# Nanobody designs against a Streptacidiphilus helical bundle

The surface covered by the starting nanobody was a mostly helical face of a three-helix bundle dimerization domain-containing protein from Streptacidiphilus. It combined exposed hydrophobic side chains with charged ones, and lay beside the target's acidic, proline-rich N-terminal stretch.

Target sequence: MPDESPHAAALDIPPDAPPEESPGEPPDEPPDESPDDGAVRDVTVRLETAYRDRCSPEQVSAAVSAAFEKFKDSRIRDFVPVLAERSARVALDGQARAGQRP

Starting nanobody (VHH): QVQLQESGGGSVQAGGSLTLSCAASGYISSIRLIGWFRQAPGKENEGVAAIRIRSGRITYADSVKGRFTISRDNAKDTVYLRMNSLKPEDTAIYYCASGARDPETGMWNYYWGQGTQVTVSS

The two are predicted to dock like this:
Amino acid sequence: MPDESPHAAALDIPPDAPPEESPGEPPDEPPDESPDDGAVRDVTVRLETAYRDRCSPEQVSAAVSAAFEKFKDSRIRDFVPVLAERSARVALDGQARAGQRP
Amino acid sequence: QVQLQESGGGSVQAGGSLTLSCAASGYISSIRLIGWFRQAPGKENEGVAAIRIRSGRITYADSVKGRFTISRDNAKDTVYLRMNSLKPEDTAIYYCASGARDPETGMWNYYWGQGTQVTVSS
Repeated sequence: MPDESPHAAALDIPPDAPPEESPGEPPDEPPDESPDDGAVRDVTVRLETAYRDRCSPEQVSAAVSAAFEKFKDSRIRDFVPVLAERSARVALDGQARAGQRP
Repeated sequence: QVQLQESGGGSVQAGGSLTLSCAASGYISSIRLIGWFRQAPGKENEGVAAIRIRSGRITYADSVKGRFTISRDNAKDTVYLRMNSLKPEDTAIYYCASGARDPETGMWNYYWGQGTQVTVSS
């Protein structure tokens, strides 16, 4: 019987190879992706676009920098950009409300 | 894009227990990080517990370690936070949040639920 079965197919690939280290993954394969050094820049670009009619680029940059600094010692470091973007949006919403309305 | 919906919040006496749920929908296969955050009145938002999806690695904030347990169902679309030995200091709005990686750009996108209130009375 041919062992089509590694790819008989659904069974070749144990679909249940959950966090117990997928079969066929060598120990040196990276287990996960994480936000990288570009997170500050990516958040800044996103918020510059979102607030371009309400806040200056300097206000956006300052809010993002302050937010990342505030959370830099977070225990769950991969989530620093999540916290920072949320915090920067709150700050910018407050500045936009105080400065001008549509 | 990913949508997150929390449930299970409420009021409880100190020493009690609650379990929060976070149902994820949309492009859940793009999620790489998922966890719970909380914001108490007058305080900054803080991470409570998180799972890295591929490895299953879990990290807790020191203030909840030993009392809270994060877990994920087999279908991989729901994440739970079991909270035991609750204290008044645990009173907060609890948010489910995730980080997902856009396969086209490599850019990370962050998604939040609307939050669920947990109130712990003396």

Numbering is sequential along each chain, without an antibody scheme. All structures and effects here came from a model's assessment of the interface, not from measurement. Each design was made from, and compared with, the best one so far, called the incumbent.

In the starting complex, binder L33, F37 and A97 lay against target F79, while binder Y110 and W112 covered target V82 and its neighbors. Binder E44, R52 and D62 formed salt bridges with target K70, D78 and R75, respectively.

## 1. R101->K

R101->K in CDR3 left the computed likelihood of binding about the same. The arginine had no stable partner, whereas the lysine formed a salt bridge with target E33. The pose shifted, however, and binder Y95 and W112 lost their packing on target R86 and E85, perhaps offsetting the gain. The starting design remained the incumbent.

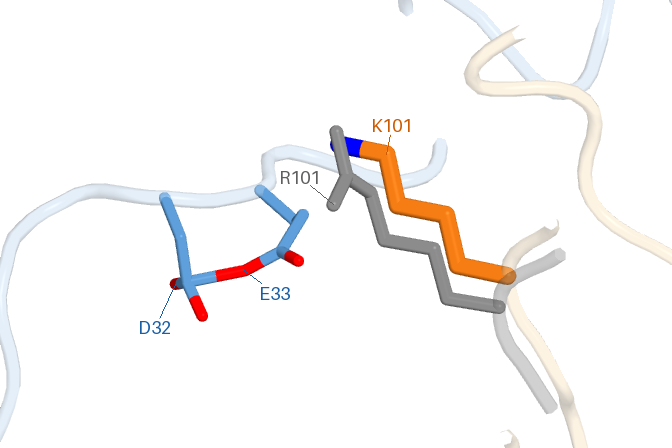
R101->K near target D32 and E33, with the old side chain in gray, the new one in orange and target residues in blue. Each close-up shows one of several predicted models, with close polar atoms joined by dashes; the text follows the consensus of the predictions, so the two can differ.

## 2. R101->H and M107->V

Together, the CDR3 changes R101->H and M107->V were computed to be unfavorable and were dropped. Neither arginine nor histidine at 101 held a steady contact. M107 had packed against target D42, but the shorter, branched valine only grazed target R46. Lost reach was a plausible cause, although the two changes were not separated.

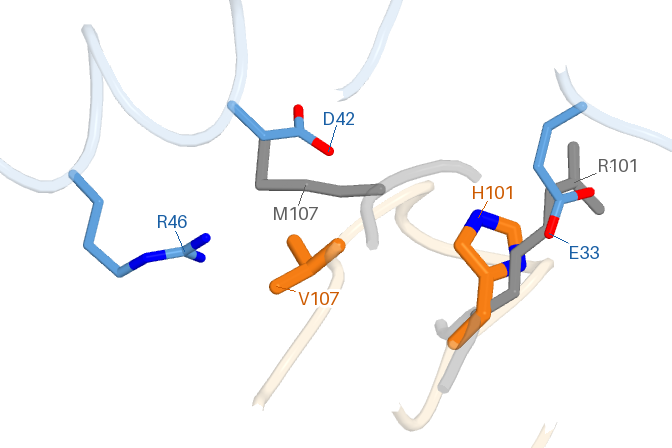
R101->H and M107->V with target E33, D42 and R46.

## 3. S55->R

With S55->R in CDR2, the nanobody was less likely to bind, by the model, and serine stayed. Serine had hydrogen-bonded to target D32. Arginine packed on target E25, P31 and D32, adding a salt bridge to E25 and a backbone hydrogen bond to D32, while binder W112 lost target E85. The richer contacts did not explain the decline, though an acidic, probably flexible segment may offer little reward for them.

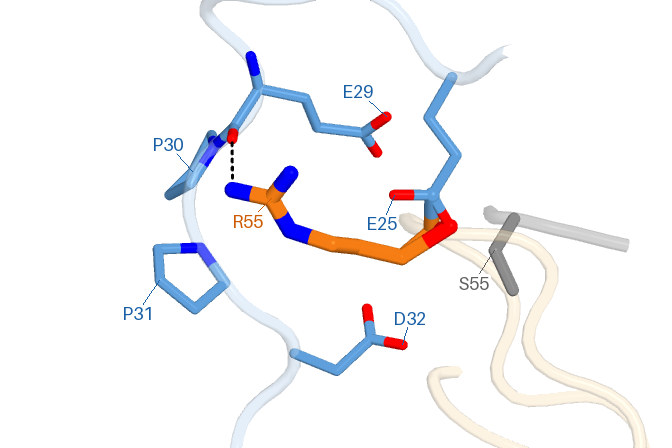
S55->R beside target E25, P31 and D32.

## 4. R52->S

The model found R52->S in CDR2 roughly neutral, so the incumbent stood. The arginine's salt bridge with target D78 gave way to a serine that only brushed target D32 and D78. Binder Y110 picked up target P35, and binder W112 lost target E85. The bridge appeared dispensable, as exposed ion pairs competing with water often are.

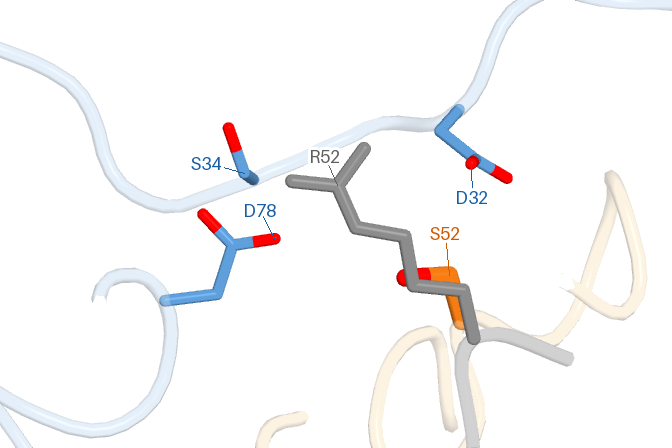
R52->S with target D32, S34 and D78.

## 5. S55->D

S55->D made no appreciable difference to predicted binding and was not kept. The serine's hydrogen bond to target D32 disappeared, and the aspartate found no lasting partner in a shifted pose. A negative charge would be expected to avoid this acidic stretch, yet the result suggested that the original bond had contributed little.

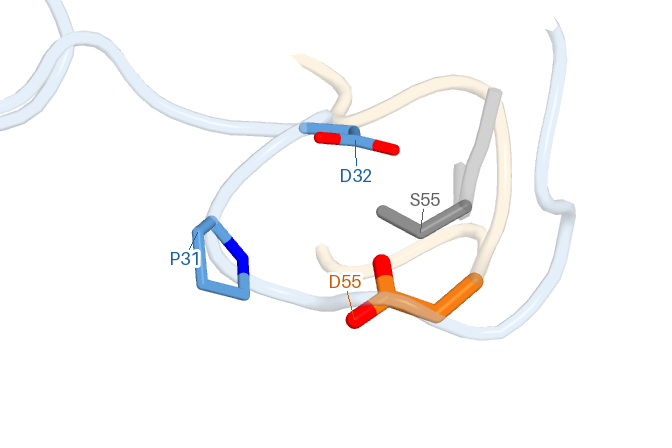
S55->D near target P31 and D32.

## 6. R54->A

Trimming CDR2 with R54->A was computed to be about neutral, and the incumbent was retained. Arginine had rested on target P31, whereas alanine made no consistent contact and the pose moved. Neither the length nor the charge of this side chain seemed necessary.

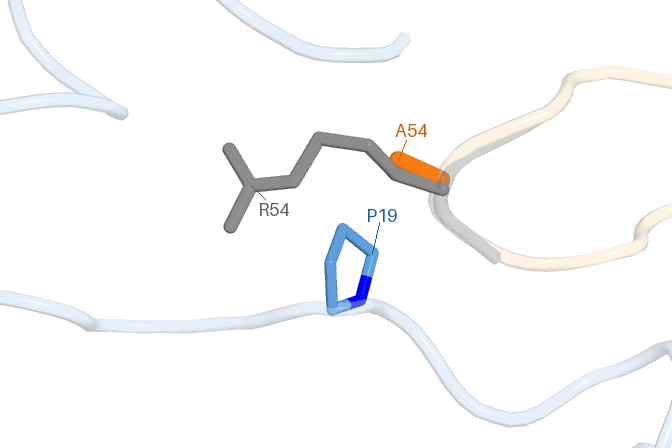
R54->A near target P19, with the old binder laid onto the new pose.

## 7. G56->S

After G56->S in CDR2, the design was about as likely to bind as before, by the model, and glycine stayed. Neither residue engaged the target steadily. As the pose shifted, binder D62 gained packing on target R75 and binder W112 lost target E85. The loop apparently tolerated a small side chain here without profiting from it.

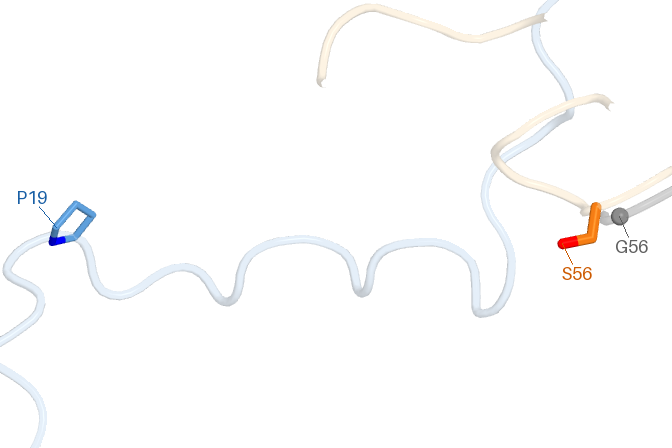
G56->S with target P19.

## 8. G35->R

G35->R, at the end of CDR1, was computed to be strongly unfavorable and was discarded. The glycine had just touched target F79, and with arginine the model could not place the binder confidently. There were therefore no reliable new contacts to interpret. A long, charged side chain probably intruded on the space needed by the target's hydrophobic ring.

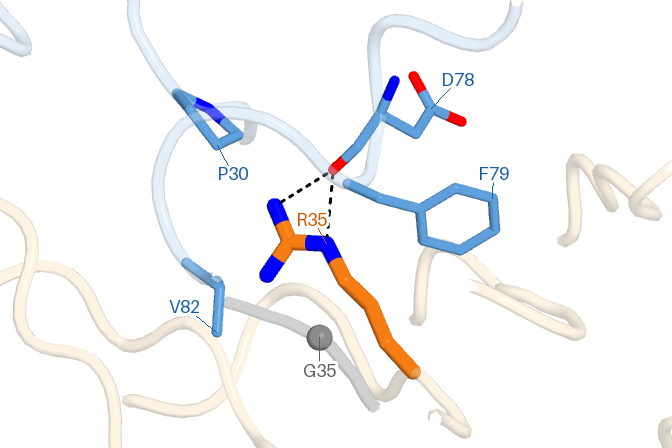
G35->R with target P30, D78, F79 and V82.

## 9. A50->Y and R54->L

The CDR2 pair A50->Y and R54->L made the design less likely to bind, by the model, and neither was kept. Alanine had lightly touched target I76 and F79. Tyrosine packed on both and on target D78, to which it also hydrogen-bonded, while position 54 traded target P31 for E33.

The pose shifted, and binder Y95 and W112 lost their packing on target R86 and E85. Since alanine had been tolerated at 54, crowding by the tyrosine was a reasonable suspicion, but the leucine could not be cleared.

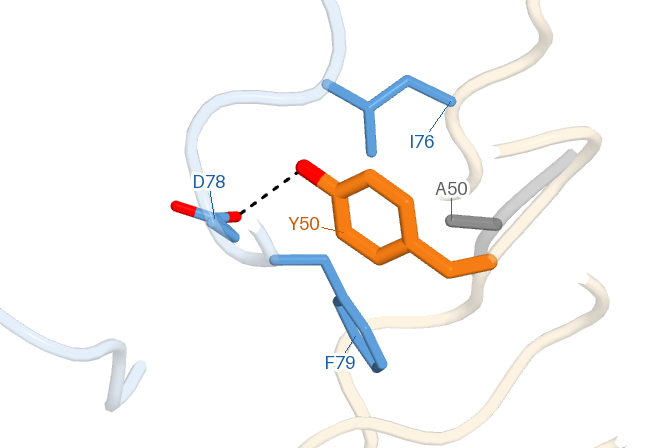
A50->Y against target I76, D78 and F79.

## 10. R52->H

Predicted binding was essentially unchanged by R52->H, leaving the incumbent in place. Histidine packed on target D32 instead of forming the salt bridge to target D78. Elsewhere, binder R54 paired with target E33, binder Y110 reached target P35, and binder W112 lost target E85. As with serine, the interface seemed able to do without arginine at 52.

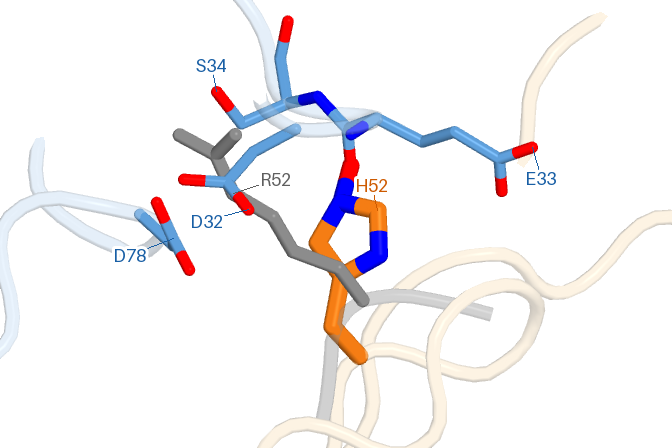
R52->H with target D32, E33, S34 and D78.

## 11. I34->V and R101->H

Combining I34->V in CDR1 with R101->H in CDR3 was computed to be unfavorable, and the pair was dropped. I34 had only skimmed target F79 and R101 had no regular partner, yet the variant yielded no trustworthy pose. Histidine at 101 also appeared in design 2, which made it a suspect, but it was never tested alone. The smaller valine might equally have loosened the nanobody's own core.

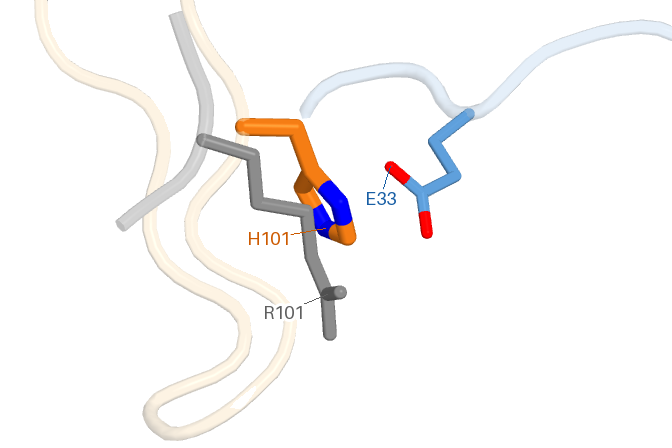
R101->H near target E33, with the variant laid onto the earlier design's pose.

## 12. S55->T and N109->S

With S55->T in CDR2 and N109->S in CDR3, the nanobody was more likely to bind, by the model, and this design became the incumbent. Threonine only grazed target D32, where serine had made a hydrogen bond. At 109, both asparagine and serine lightly touched target R46. Binder Y95 and W112 also lost their packing on target R86 and E85. These contacts did not account for the gain, and neither change could be credited alone.

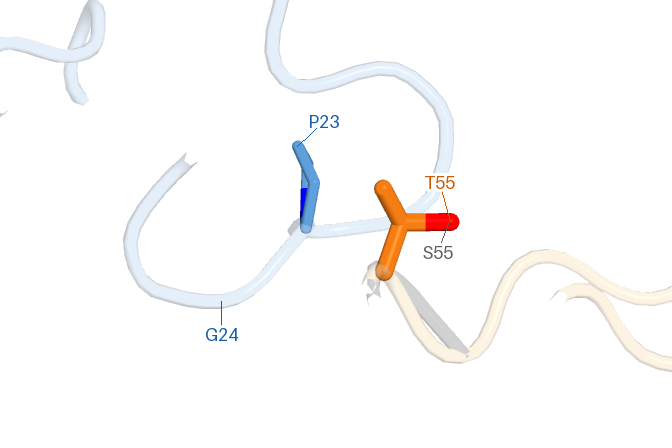
S55->T near target P23 and G24, with the old binder laid onto the new pose.

## 13. W108->S

W108->S in CDR3 was computed to be favorable and joined the incumbent. The tryptophan's only steady contact had been a backbone hydrogen bond to target R46. Serine packed against target D42 and hydrogen-bonded to it through both backbone and side chain. The pose shifted, and binder N45 lost its packing on target L83. A small hydroxyl side chain probably suited this charged patch better than a bulky ring, letting the loop settle against the helix.

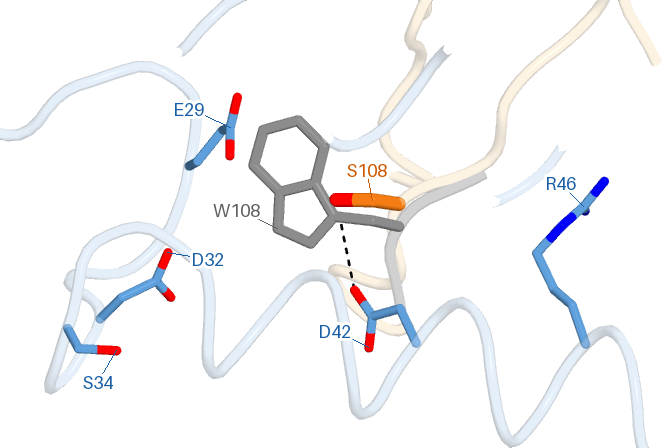
W108->S with target D42 and R46 and nearby E29, D32 and S34.

## 14. L33->F

The CDR1 change L33->F made binding more likely, by the model, and was carried forward. In the incumbent, leucine had packed only on target D78, whereas phenylalanine also covered target F79 and V82. In the shifted pose, binder F37 gained target R86, binder E44 gained target F71, and binder N45 regained target L83.

Binder S108 gave up its packing and side-chain hydrogen bond with target D42, and binder Y110 lost target E85. Broader coverage of the hydrophobic patch by an aromatic ring appeared to outweigh those losses.

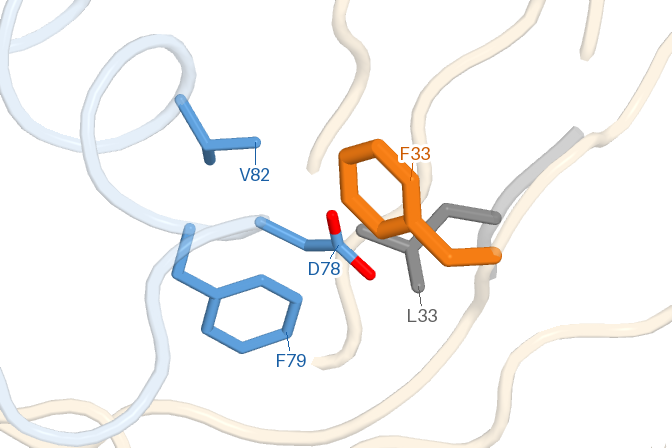
L33->F against target D78, F79 and V82.

## 15. R54->S

R54->S had little computed effect and was not adopted. By this stage the arginine had no steady target contact, and serine made none either. The pose moved, and binder N45 and R52 lost packing on target L83 and D78. The result agreed with the earlier alanine change in suggesting that position 54 carried little of the interface.

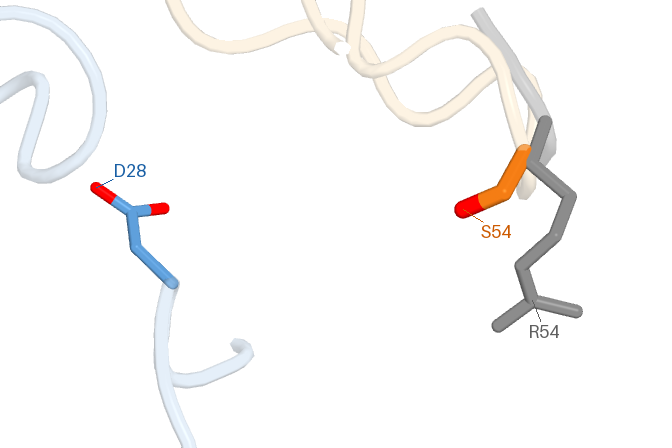
R54->S near target D28.

## 16. F33->I and G106->L

The model judged F33->I in CDR1 with G106->L in CDR3 unfavorable, so the incumbent stayed. Isoleucine kept target D78 and F79 but lost the ring's contact with target V82. Glycine had brushed target D42, whereas leucine found no stable partner. In the altered pose, binder F37, N45 and R52 lost packing on target F79, L83 and D78, respectively. This fitted a preference for an aromatic at 33, although replacing a flexible glycine could also have strained CDR3.

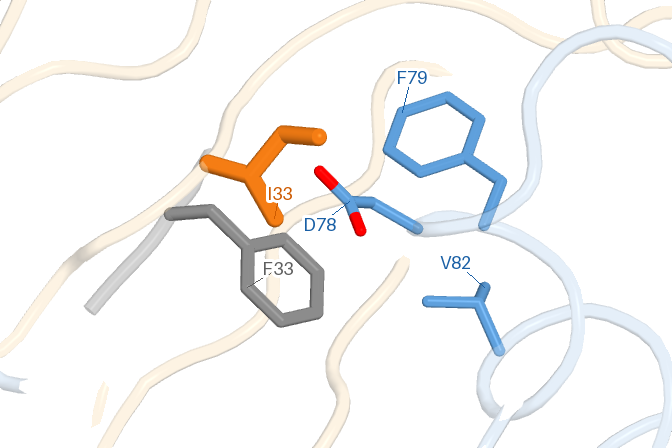
F33->I with target D78, F79 and V82.

## 17. A97->M

A97->M, at the base of CDR3, left the design far less likely to bind, by the model, and was rejected. Alanine had packed on target F79, and methionine touched both F79 and target V82. The pose shifted, bringing binder T59 onto target R75 but costing binder F33, E44 and R52 their packing on target V82, F71 and D78. The longer side chain probably acted as a wedge in a site that was already full.

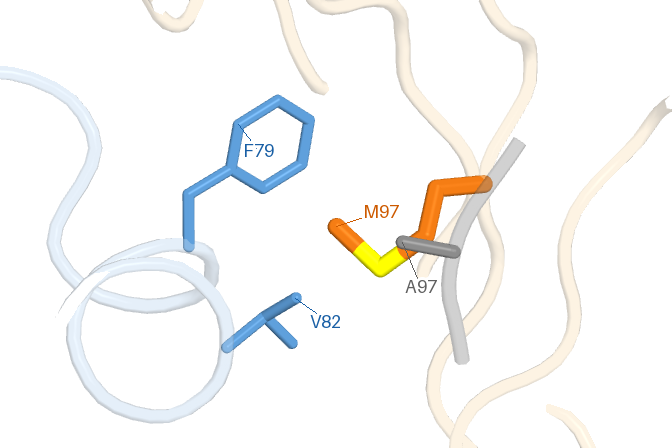
A97->M against target F79 and V82.

## 18. R57->I

The computed effect of R57->I in CDR2 was negligible, and arginine was retained. Its salt bridge with target E29 vanished, and isoleucine made no lasting contact in the shifted pose. Once again, a contact with the acidic N-terminal stretch seemed to count for little.

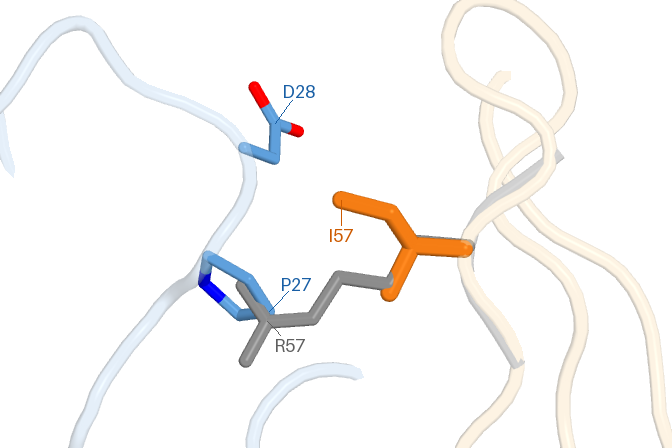
R57->I near target P27 and D28, with the old binder laid onto the new pose.

## 19. S98->G and Y110->N

S98->G and Y110->N, both in CDR3, left the design about as likely to bind, by the model, and were not kept. Serine had grazed target V82, and glycine grazed both V82 and F79. Tyrosine had packed on target V43, P81 and V82. Asparagine kept the latter two and hydrogen-bonded to the target's P81 backbone and to E85.

As the pose shifted, binder S108 regained a hydrogen bond to target D42 while binder S109 lost one to target R46. New polar contacts may have compensated for the missing ring.

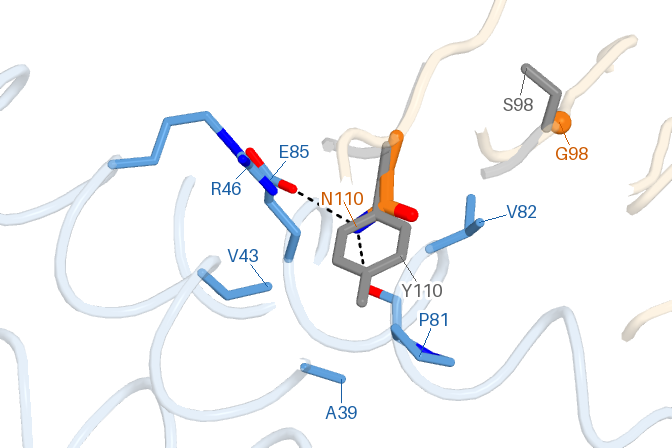
Y110->N and S98->G with target V43, R46, P81, V82 and E85.

## The final nanobody

Design 14 was the best overall, carrying L33->F, S55->T, W108->S and N109->S. By the model, it was far more likely to bind than the starting nanobody, and its interface was predicted with confidence.

Final sequence: QVQLQESGGGSVQAGGSLTLSCAASGYISSIRFIGWFRQAPGKENEGVAAIRIRTGRITYADSVKGRFTISRDNAKDTVYLRMNSLKPEDTAIYYCASGARDPETGMSSYYWGQGTQVTVSS

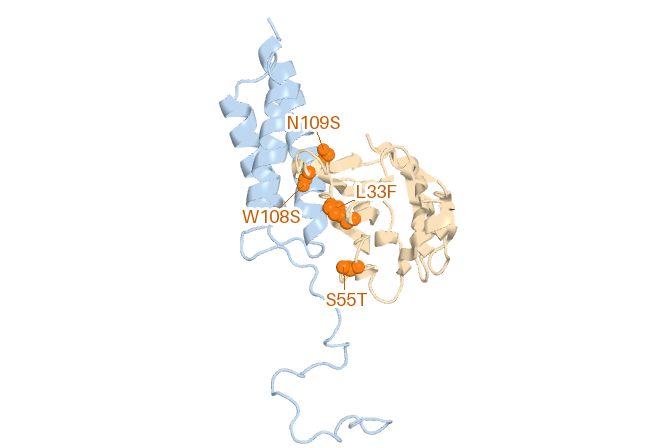
The final complex, with the target in pale blue, the binder in pale orange and side chains that differ from the start as orange spheres.

## What the target wants from a binder

The predictions favored close coverage of target F79, V82 and L83. That meant an aromatic at binder position 33, alongside F37, and small residues at 35, 97 and possibly 50, which apparently left room for target F79. Arginine at 35 and methionine at 97 were the clearest things to avoid.

Near target D42 and R46, the predictions favored serine over tryptophan at binder position 108. S109 and T55 were supported only as a pair, and M107 and G106 were replaced only in unfavorable pairs, so keeping them was the cautious choice. Position 110 accepted either tyrosine or, alongside G98, a hydrogen-bonding asparagine.

The framework completed the modelled interface, with binder E44 and D62 pairing with target K70 and R75, and binder Y95 and W112 lying on target R86. These positions were never varied, so their importance remained untested. The arginines at binder positions 52, 54 and 57 were individually replaceable, and reaching for the acidic N-terminal stretch brought no computed benefit. Overall, the model favored a close fit to the helical face over simply adding contacts.